Antibody Fv variants against an actinomycete adenosylmethionine decarboxylase

The target is adenosylmethionine decarboxylase from Actinomycetes, an enzyme of polyamine biosynthesis. The site spans two helices, the edge of a strand and the adjoining loops, and mixes exposed hydrophobic side chains with charged ones.

Target sequence, possibly a single domain: MIHAVYDMTGCDLATLSGEQLMAAMRDTALLLGCTIRTQLIEPFQPHGATCVLVLAESHILVSTWPESGLAHLDVFTCRADVDPDEAIGPLLAALGGQVRNAQRVPRLAPE

Starting Fv: VH: QITLKESGPTLVKPTQTLTLTCTVSGFDLAKFLIHWIRQPPGKALEWLGVIHGSTSIRYNAAFMSRLTITKDNSKNQVVLTMNNMDPVDTATYYCARLEILFGFFAYWGQGTLVTVSS VL: DIQMTQSPSSLSASVGDRVTITCKASQDILNILAWYQQKPGKAPKLLIYDASKRFTGVPDRFSGSGYGTDFTFTISSLQPEDIATYFCQQIVNPPWTFGQGTKLEIK

Here is the predicted structure of the unmutated complex.
């Protein structure tokens, strides 16, 4: 199981709504081949949001910090047929900016 | 102005391979998913698959054994290849793109009718 | 696969009538459903997204509602230009699937 995390800087977040971000997260879910279970948009004060997309055996989480142009991406998946770096393409397009840090954390699989 | 246009043969013999090209303009193809969808005459639309990049492809399982989608960003083209065509594959074939704000198909090509017969 | 079942399969109504079409999903699809209009020989046109929101430029007479498995599409006052086939669609689970359509005619 792979837990891929990404820090993005220089993002264009001033006009990006939580709904637009969720639409890009659903595109990533499609590329991963996952079934959507629940979606949540939780706004921060005064700006930004955390968006969560719960998938059958996976999740996608994005937090935005518009004042800093910063986004944190979190992709947890048990799917091996699509590279997370490729699947987040729609998210990168929606957020803009550049990936500054990326890590992959292997996770123990359920039996 | 966002446009998509399907091109290719309109008549194919059974067992032959169909190749259709979707040519796009008005957006950066590298940044968007392109879907292929078909509609048999008088029947429901059928989603065939989607491509973003070389490893970012998803096919409908019902077609995946004979379906290939490729993308050439420099030519603004997405290509559908379907092997072993049969008369039941007669349909209008569309390429389509989602609207970024809404996540549903807002942009469609005009469609091309492909007839499979002897 | 998630099956989308529309009712009715065809419908005839007079100008000014209220028209209602239903769509039932075989599984919970939240509100992640669209409605399309398709005129003969033309590609589908997006009308409603996320079950209830009108796409840009869509007249106010078109509306949608529902959550989970049961969805409704309504034309509040039918116009002559509304002759078309109407489809629902889900994007919750690939393959993405469409309803079989409802053919609308004006009497």
């Amino acid at each position: 199981m792979i837990h891929a995390v990404y820090d993005m800087t220089g993002c264009d977040l001033a006009t990006l709504s939580g709904e637009q971000l969720m639409a890009a997260m659903r595109d990533t879910a499609l590329l991963l081949g996952c079934t959507i279970r629940t979606q949540l948009i939780e706004p921060f004060q005064p700006h930004g949001a955390t968006c969560v997309l719960v998938l059958a055996e996976s999740h996608i989480l994005v937090s935005t910090w518009p004042e800093s142009g910063l986004a944190h991406l979190d992709v947890f998946t048990c799917r091996a047929d699509v590279d997370p770096d490729e699947a987040i393409g729609p998210l990168l397009a929606a957020l803009g900016g550049q990936v500054r840090n990326a890590q992959r954390v292997p996770r123990l699989a359920p039996e | 102005q966002i446009t998509l246009k399907e091109s290719g043969p309109t008549l194919v013999k059974p067992t032959q391979t169909l190749t259709l090209t979707c040519t796009v303009s008005g957006f950066d193809l590298a940044k968007f998913l392109i879907h292929w969808i078909r509609q048999p005459p008088g029947k429901a639309l059928e989603w065939l698959g989607v491509i973003h990049g070389s490893t970012s492809i998803r096919y409908n399982a019902a077609f995946m054994s004979r379906l290939t989608i490729t993308k050439d960003n420099s030519k603004n083209q997405v290509v559908l290849t379907m092997n072993n065509m049969d008369p039941v594959d007669t349909a209008t074939y569309y390429c389509a793109r989602l609207e970024i704000l809404f996540g549903f198909f807002a942009y469609w090509g005009q469609g091309t009718l492909v007839t499979v017969s002897s | 696969d998630i099956q989308m079942t529309q009712s009715p399969s065809s419908l005839s109504a007079s100008v000014g009538d209220r028209v209602t079409i239903t769509c039932k999903a075989s599984q919970d699809i939240l509100n992640i459903l669209a409605w399309y209009q398709q005129k003969p020989g033309k590609a589908p046109k997006l009308l409603i997204y996320d079950a209830s929101k009108r796409f840009t430029g869509v007249p106010d007479r078109f509306s949608g509602s529902g959550y989970g498995t049961d969805f409704t599409f309504t034309i509040s006052s039918l116009q002559p230009e509304d002759i078309a086939t109407y489809f629902c669609q889900q994007i919750v689970n690939p393959p993405w699937t469409f309803g079989q359509g409802t053919k609308l005619e004006i009497k």

Numbering runs sequentially along each chain and follows no antibody scheme. Binder residues are marked VH or VL. All structures and binding changes are computational predictions, unconfirmed by measurement.

Step 1. VL I32F, in CDR-L1, is predicted to bind far worse than the starting design. The isoleucine rests against target R26, I36 and Q39, whereas the phenylalanine variant cannot be placed reliably on the target. The ring is probably too bulky for this space.

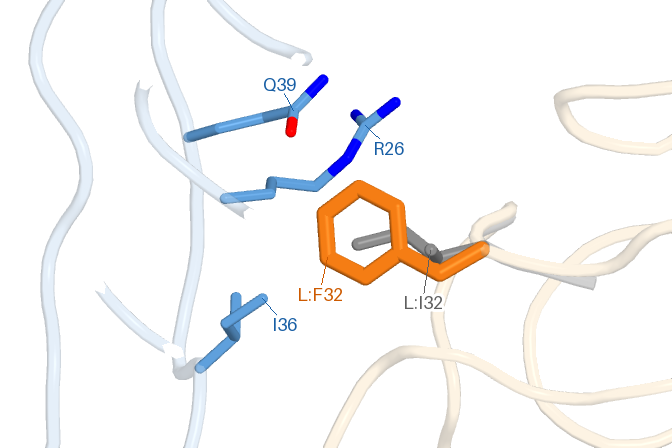
VL I32F, with the old side chain in gray, the new one in orange and target R26, I36 and Q39 in blue. These views use one predicted model apiece and draw its polar contacts as dashes; the text goes by what most predictions agree on, which may be fewer bonds.

Step 2. VL L30Y, also in CDR-L1, is predicted to destabilize the complex severely. The leucine only grazes target I36 through Q39, and with tyrosine no dependable binding geometry emerges. A larger ring may fit poorly beside the strand, but such light contacts do not explain the size of the loss.

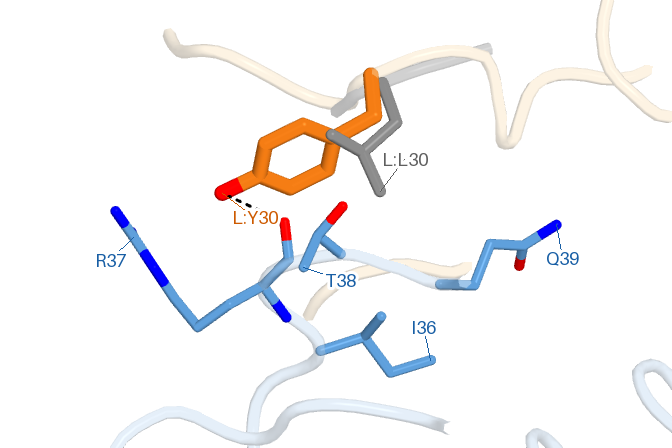
VL L30Y beside target I36, R37, T38 and Q39.

Step 3. With VH S56R, in CDR-H2, predicted affinity decreases sharply. The serine lies against target L31 and hydrogen-bonds to target E86, while the arginine variant has no well-defined bound position. Nearby acidic residues might seem to invite a positive charge, so lack of room is the likelier problem.

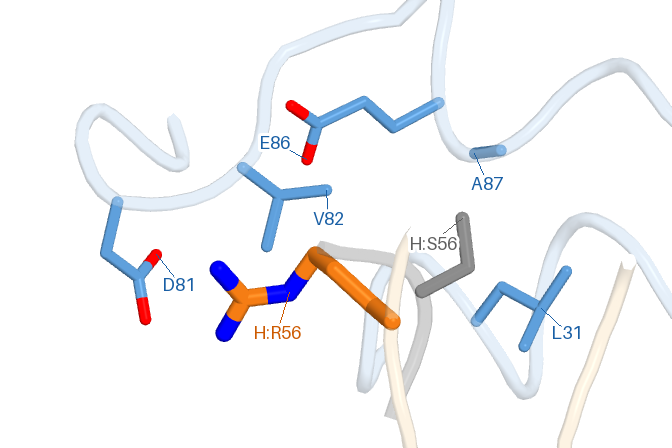
VH S56R among target L31, D81, V82, E86 and A87.

Step 4. VL N93S, in CDR-L3, is predicted to bind better than the start and becomes the incumbent. Serine, like asparagine, touches target T35 and hydrogen-bonds to it. Elsewhere, VH L33 loses contact with target L31, and VH S56 loses a hydrogen bond to target E86. These changes do not account for the gain, though a shorter side chain may reach target T35 with less strain.

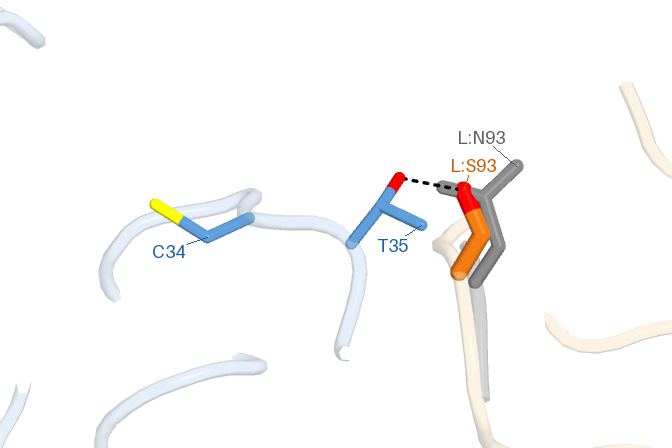
VL N93S next to target C34 and T35.

Step 5. The VL L30E variant is expected to be a much weaker binder than the incumbent, in which the leucine packs against target R37 and T38. With glutamate, the placement of the Fv becomes uncertain, despite the chance of pairing with that arginine. Together with step 2, this suggests that the position suits a nonpolar side chain of moderate size.

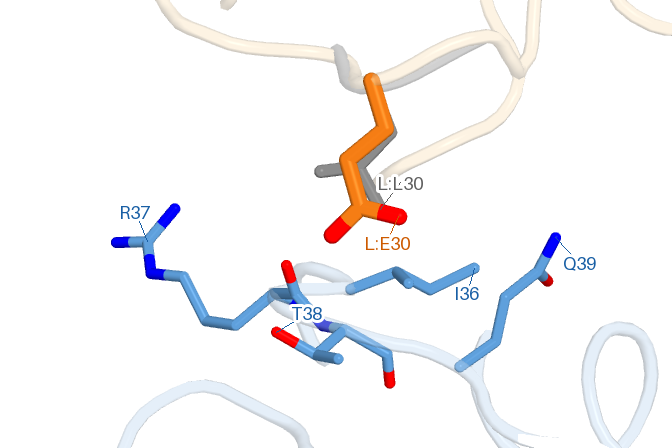
VL L30E, laid onto the earlier design's pose, with target I36, R37, T38 and Q39.

Step 6. With VH F102I, in CDR-H3, predicted affinity increases greatly, and the mutation is kept. The phenylalanine only brushes target R26, and the isoleucine is similarly marginal against target A23 and R26. Elsewhere, VH L33 trades target D27 for L31, and the backbones of VH T55 and S56 gain hydrogen bonds to target E86. VH S56 gives up its bond to the backbone of that glutamate, and VH K31 leaves target A93. The benefit may be indirect, with removal of the ring letting the VH loops settle differently.

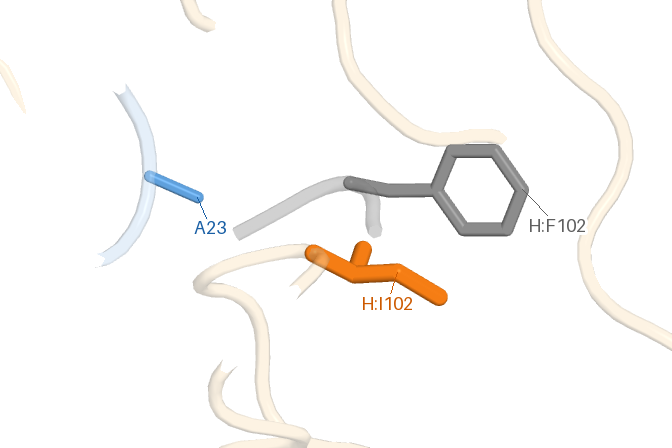
VH F102I near target A23.

Step 7. VL S93H underperforms the incumbent in silico, so serine stays. Histidine keeps the hydrogen bond and the packing with target T35, leaving the difference unexplained by contacts. Serine ranks above both asparagine and histidine, consistent with a preference for a small polar residue.

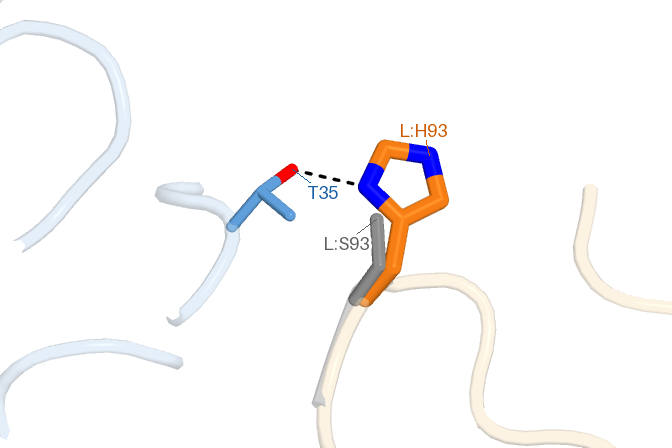
VL S93H beside target T35.

Step 8. VH S54P/S56A is predicted to stabilize the complex, and both mutations are carried forward. VH S54 hydrogen-bonds to target E86 through its backbone and side chain, whereas proline scarcely reaches that residue. VH A56 loses the hydroxyl's bond to target E86 but keeps the backbone bond and the packing against target L31 and E86. Proline may stiffen CDR-H2 and alanine may suit the neighboring leucine, although this step cannot separate their effects.

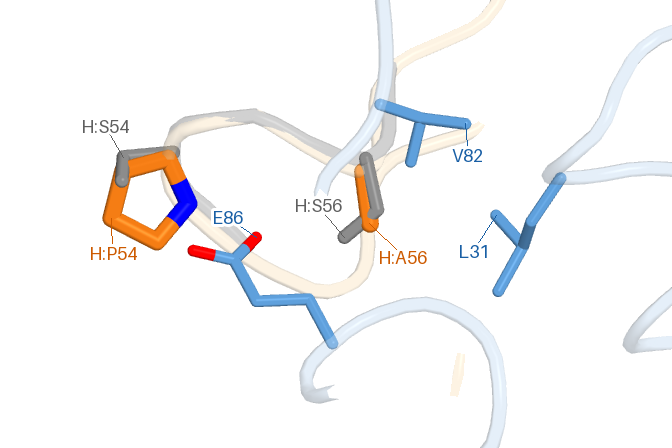
VH S54P/S56A with target L31, V82 and E86.

Step 9. VH A56S, which restores serine while retaining the proline, is predicted to bind worse and is dropped. The serine still touches target E86 but lacks alanine's backbone bond to it and its contact with target L31. VH T55 also loses hydrogen bonds to target D83 and E86, and VH I100 loses contact with target A93. Alanine therefore contributes in this background, perhaps because its methyl group seats the loop against target L31.

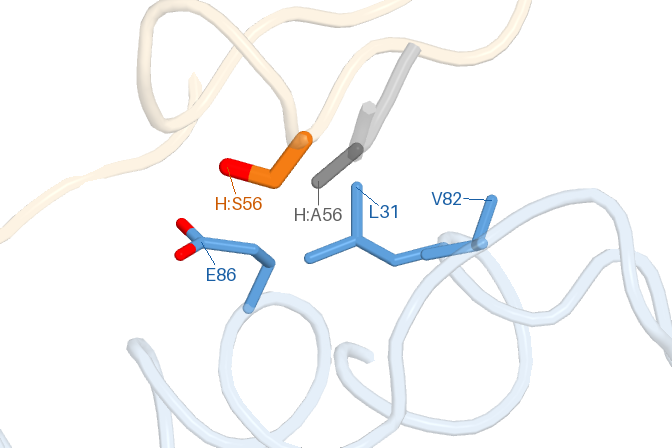
VH A56S with target L31, V82 and E86.

Step 10. VH L98V, in CDR-H3, outperforms the incumbent in silico and replaces it. Leucine and valine each make only glancing contact with target D27. VH L33 regains its packing against that aspartate, while the backbone of VH I102 loses a hydrogen bond to target R26. The contacts offer no clear cause, though the smaller, β-branched residue may adjust the base of the loop.

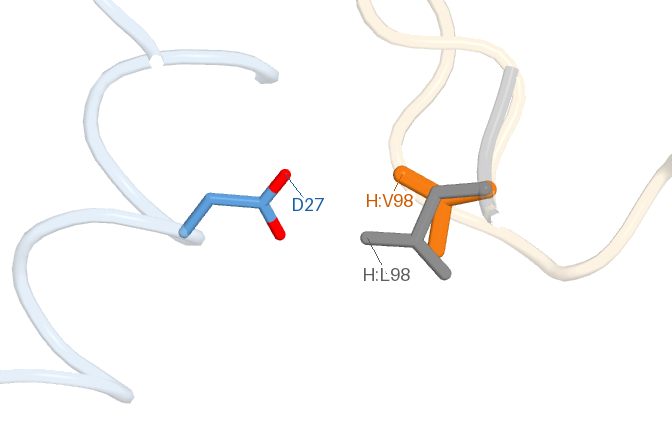
VH L98V near target D27.

Step 11. VH T55Y/A56M is expected to give a weaker binder and is not retained. The threonine packs against target V82, D83 and E86 and hydrogen-bonds to the D83 backbone and to E86, whereas tyrosine finds no stable contact. Methionine adds target V82 and A87 to alanine's packing but loses the backbone bond to target E86. The lost hydrogen bonds plausibly outweigh the added nonpolar contact, but neither mutation can be blamed alone.

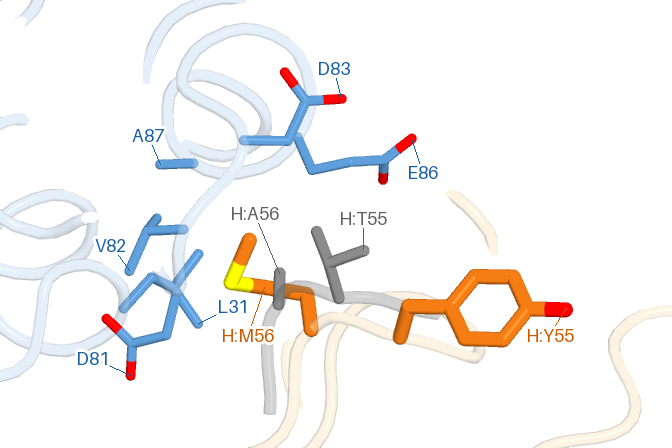
VH T55Y/A56M among target L31, D81, V82, D83, E86 and A87.

Step 12. VL I32V leaves predicted affinity about the same, and the incumbent stands. Valine still meets target R26 but no longer reaches target I36 or Q39, and VH R58 stops packing against target L31. Read with step 1, this indicates that the position tolerates a slightly smaller side chain far better than an aromatic one.

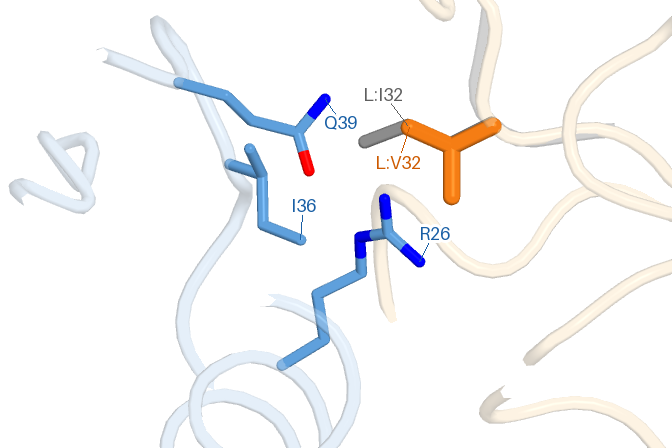
VL I32V with target R26, I36 and Q39.

Step 13. VL V92T, in CDR-L3, performs on a par with the incumbent in silico and is not adopted. Threonine preserves the packing and the backbone-to-backbone hydrogen bond with target I36, while VH T55 loses contact with target V82. The similar shapes of valine and threonine, and a bond that needs no side chain, probably explain the tolerance.

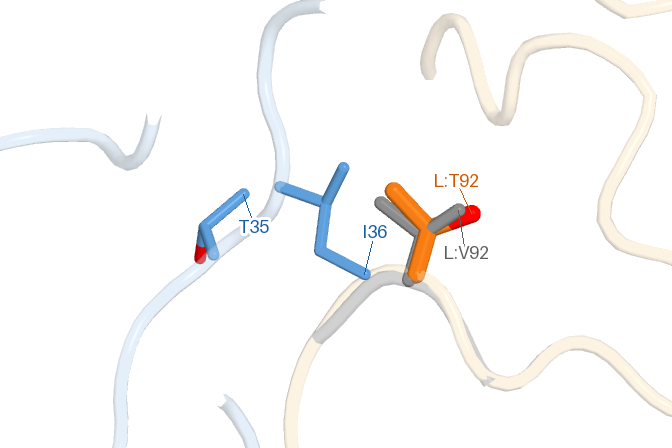
VL V92T beside target T35 and I36.

Step 14. VH L33H, in CDR-H1, is predicted to bind about as well as the incumbent, which is retained. Histidine keeps leucine's contacts with target D27 and P90 but not with target L31. New packing of VH F32 on target A93, VH V50 on target L31 and VH H52 on target E86 may compensate.

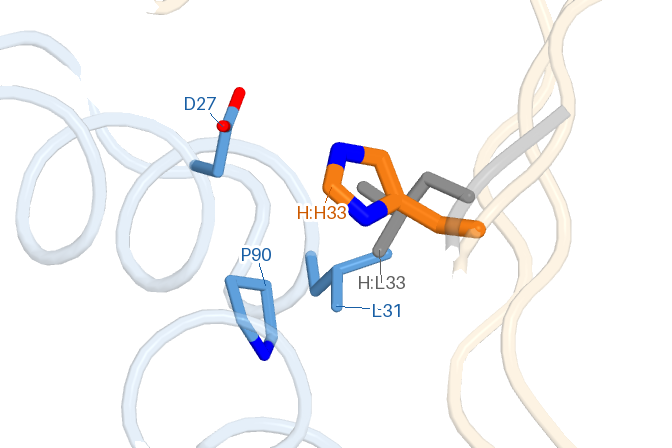
VH L33H with target D27, L31 and P90.

Step 15. VH A56S/R58T has no clear effect on the predicted stability of the complex, and the incumbent is unchanged. The arginine packs against target L31 and G33, bonds to the L31 backbone and forms a salt bridge with target D81, but lies close to the like-charged target R79. Threonine instead hydrogen-bonds to the backbone of target L30. Unlike in step 9, serine keeps alanine's contacts and adds a side-chain bond to target E86, which VH H52 now touches too. These gains and relief of charge repulsion may offset the lost salt bridge, but VH R58T is not tested alone.

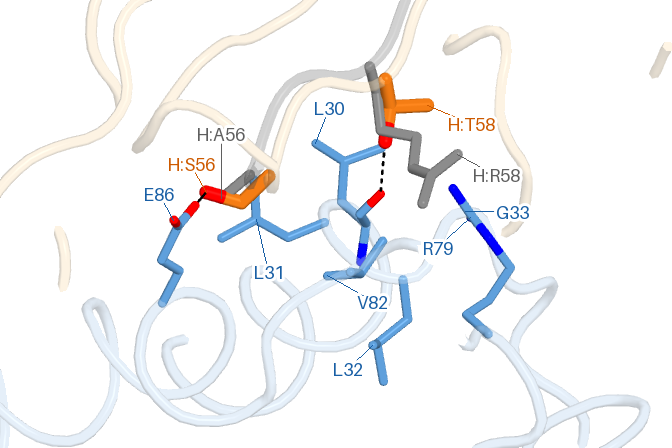
VH A56S/R58T with target L30, L31, L32, G33, R79, V82 and E86.

The best design overall is that of step 10, carrying VH S54P/S56A/L98V/F102I and VL N93S. It is expected to be a much stronger binder than the start, and its interface is modelled with confidence.

Final Fv: VH: QITLKESGPTLVKPTQTLTLTCTVSGFDLAKFLIHWIRQPPGKALEWLGVIHGPTAIRYNAAFMSRLTITKDNSKNQVVLTMNNMDPVDTATYYCARVEILIGFFAYWGQGTLVTVSS VL: DIQMTQSPSSLSASVGDRVTITCKASQDILNILAWYQQKPGKAPKLLIYDASKRFTGVPDRFSGSGYGTDFTFTISSLQPEDIATYFCQQIVSPPWTFGQGTKLEIK

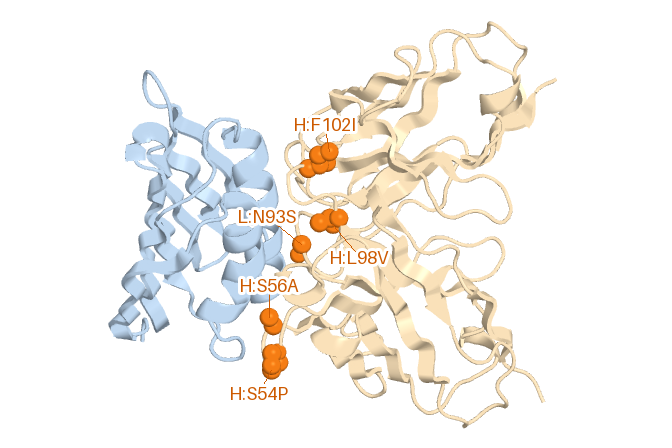
The final complex, with the target in pale blue, the binder in pale orange and side chains that differ from the start as orange spheres.

The predictions favor a binder that covers target L30 with VH W47, VH V50, VL P94 and VL W96, and target L31 with VH L33, H52 and A56. Around this hydrophobic center, VH T55 and the backbone of VH A56 hydrogen-bond to target E86, while VL S93 and the backbone of VL V92 engage target T35 and I36. Salt bridges join VL D50 to target R26 and VH R58 to target D81. The former is never varied, and the latter appears replaceable in combination with VH A56S.

Compact side chains are generally preferred: serine at VL 93, valine at VH 98, isoleucine at VH 102, and proline, threonine and alanine at VH 54 to 56. VL 30 does best with leucine, and VL 32 accepts isoleucine or valine. The predictions argue against aromatic rings at VL 30, VL 32 and VH 102, glutamate at VL 30, arginine at VH 56 and the bulky pair VH T55Y/A56M. Residues that hardly contact the target also deserve care, since they account for some of the largest predicted changes in binding.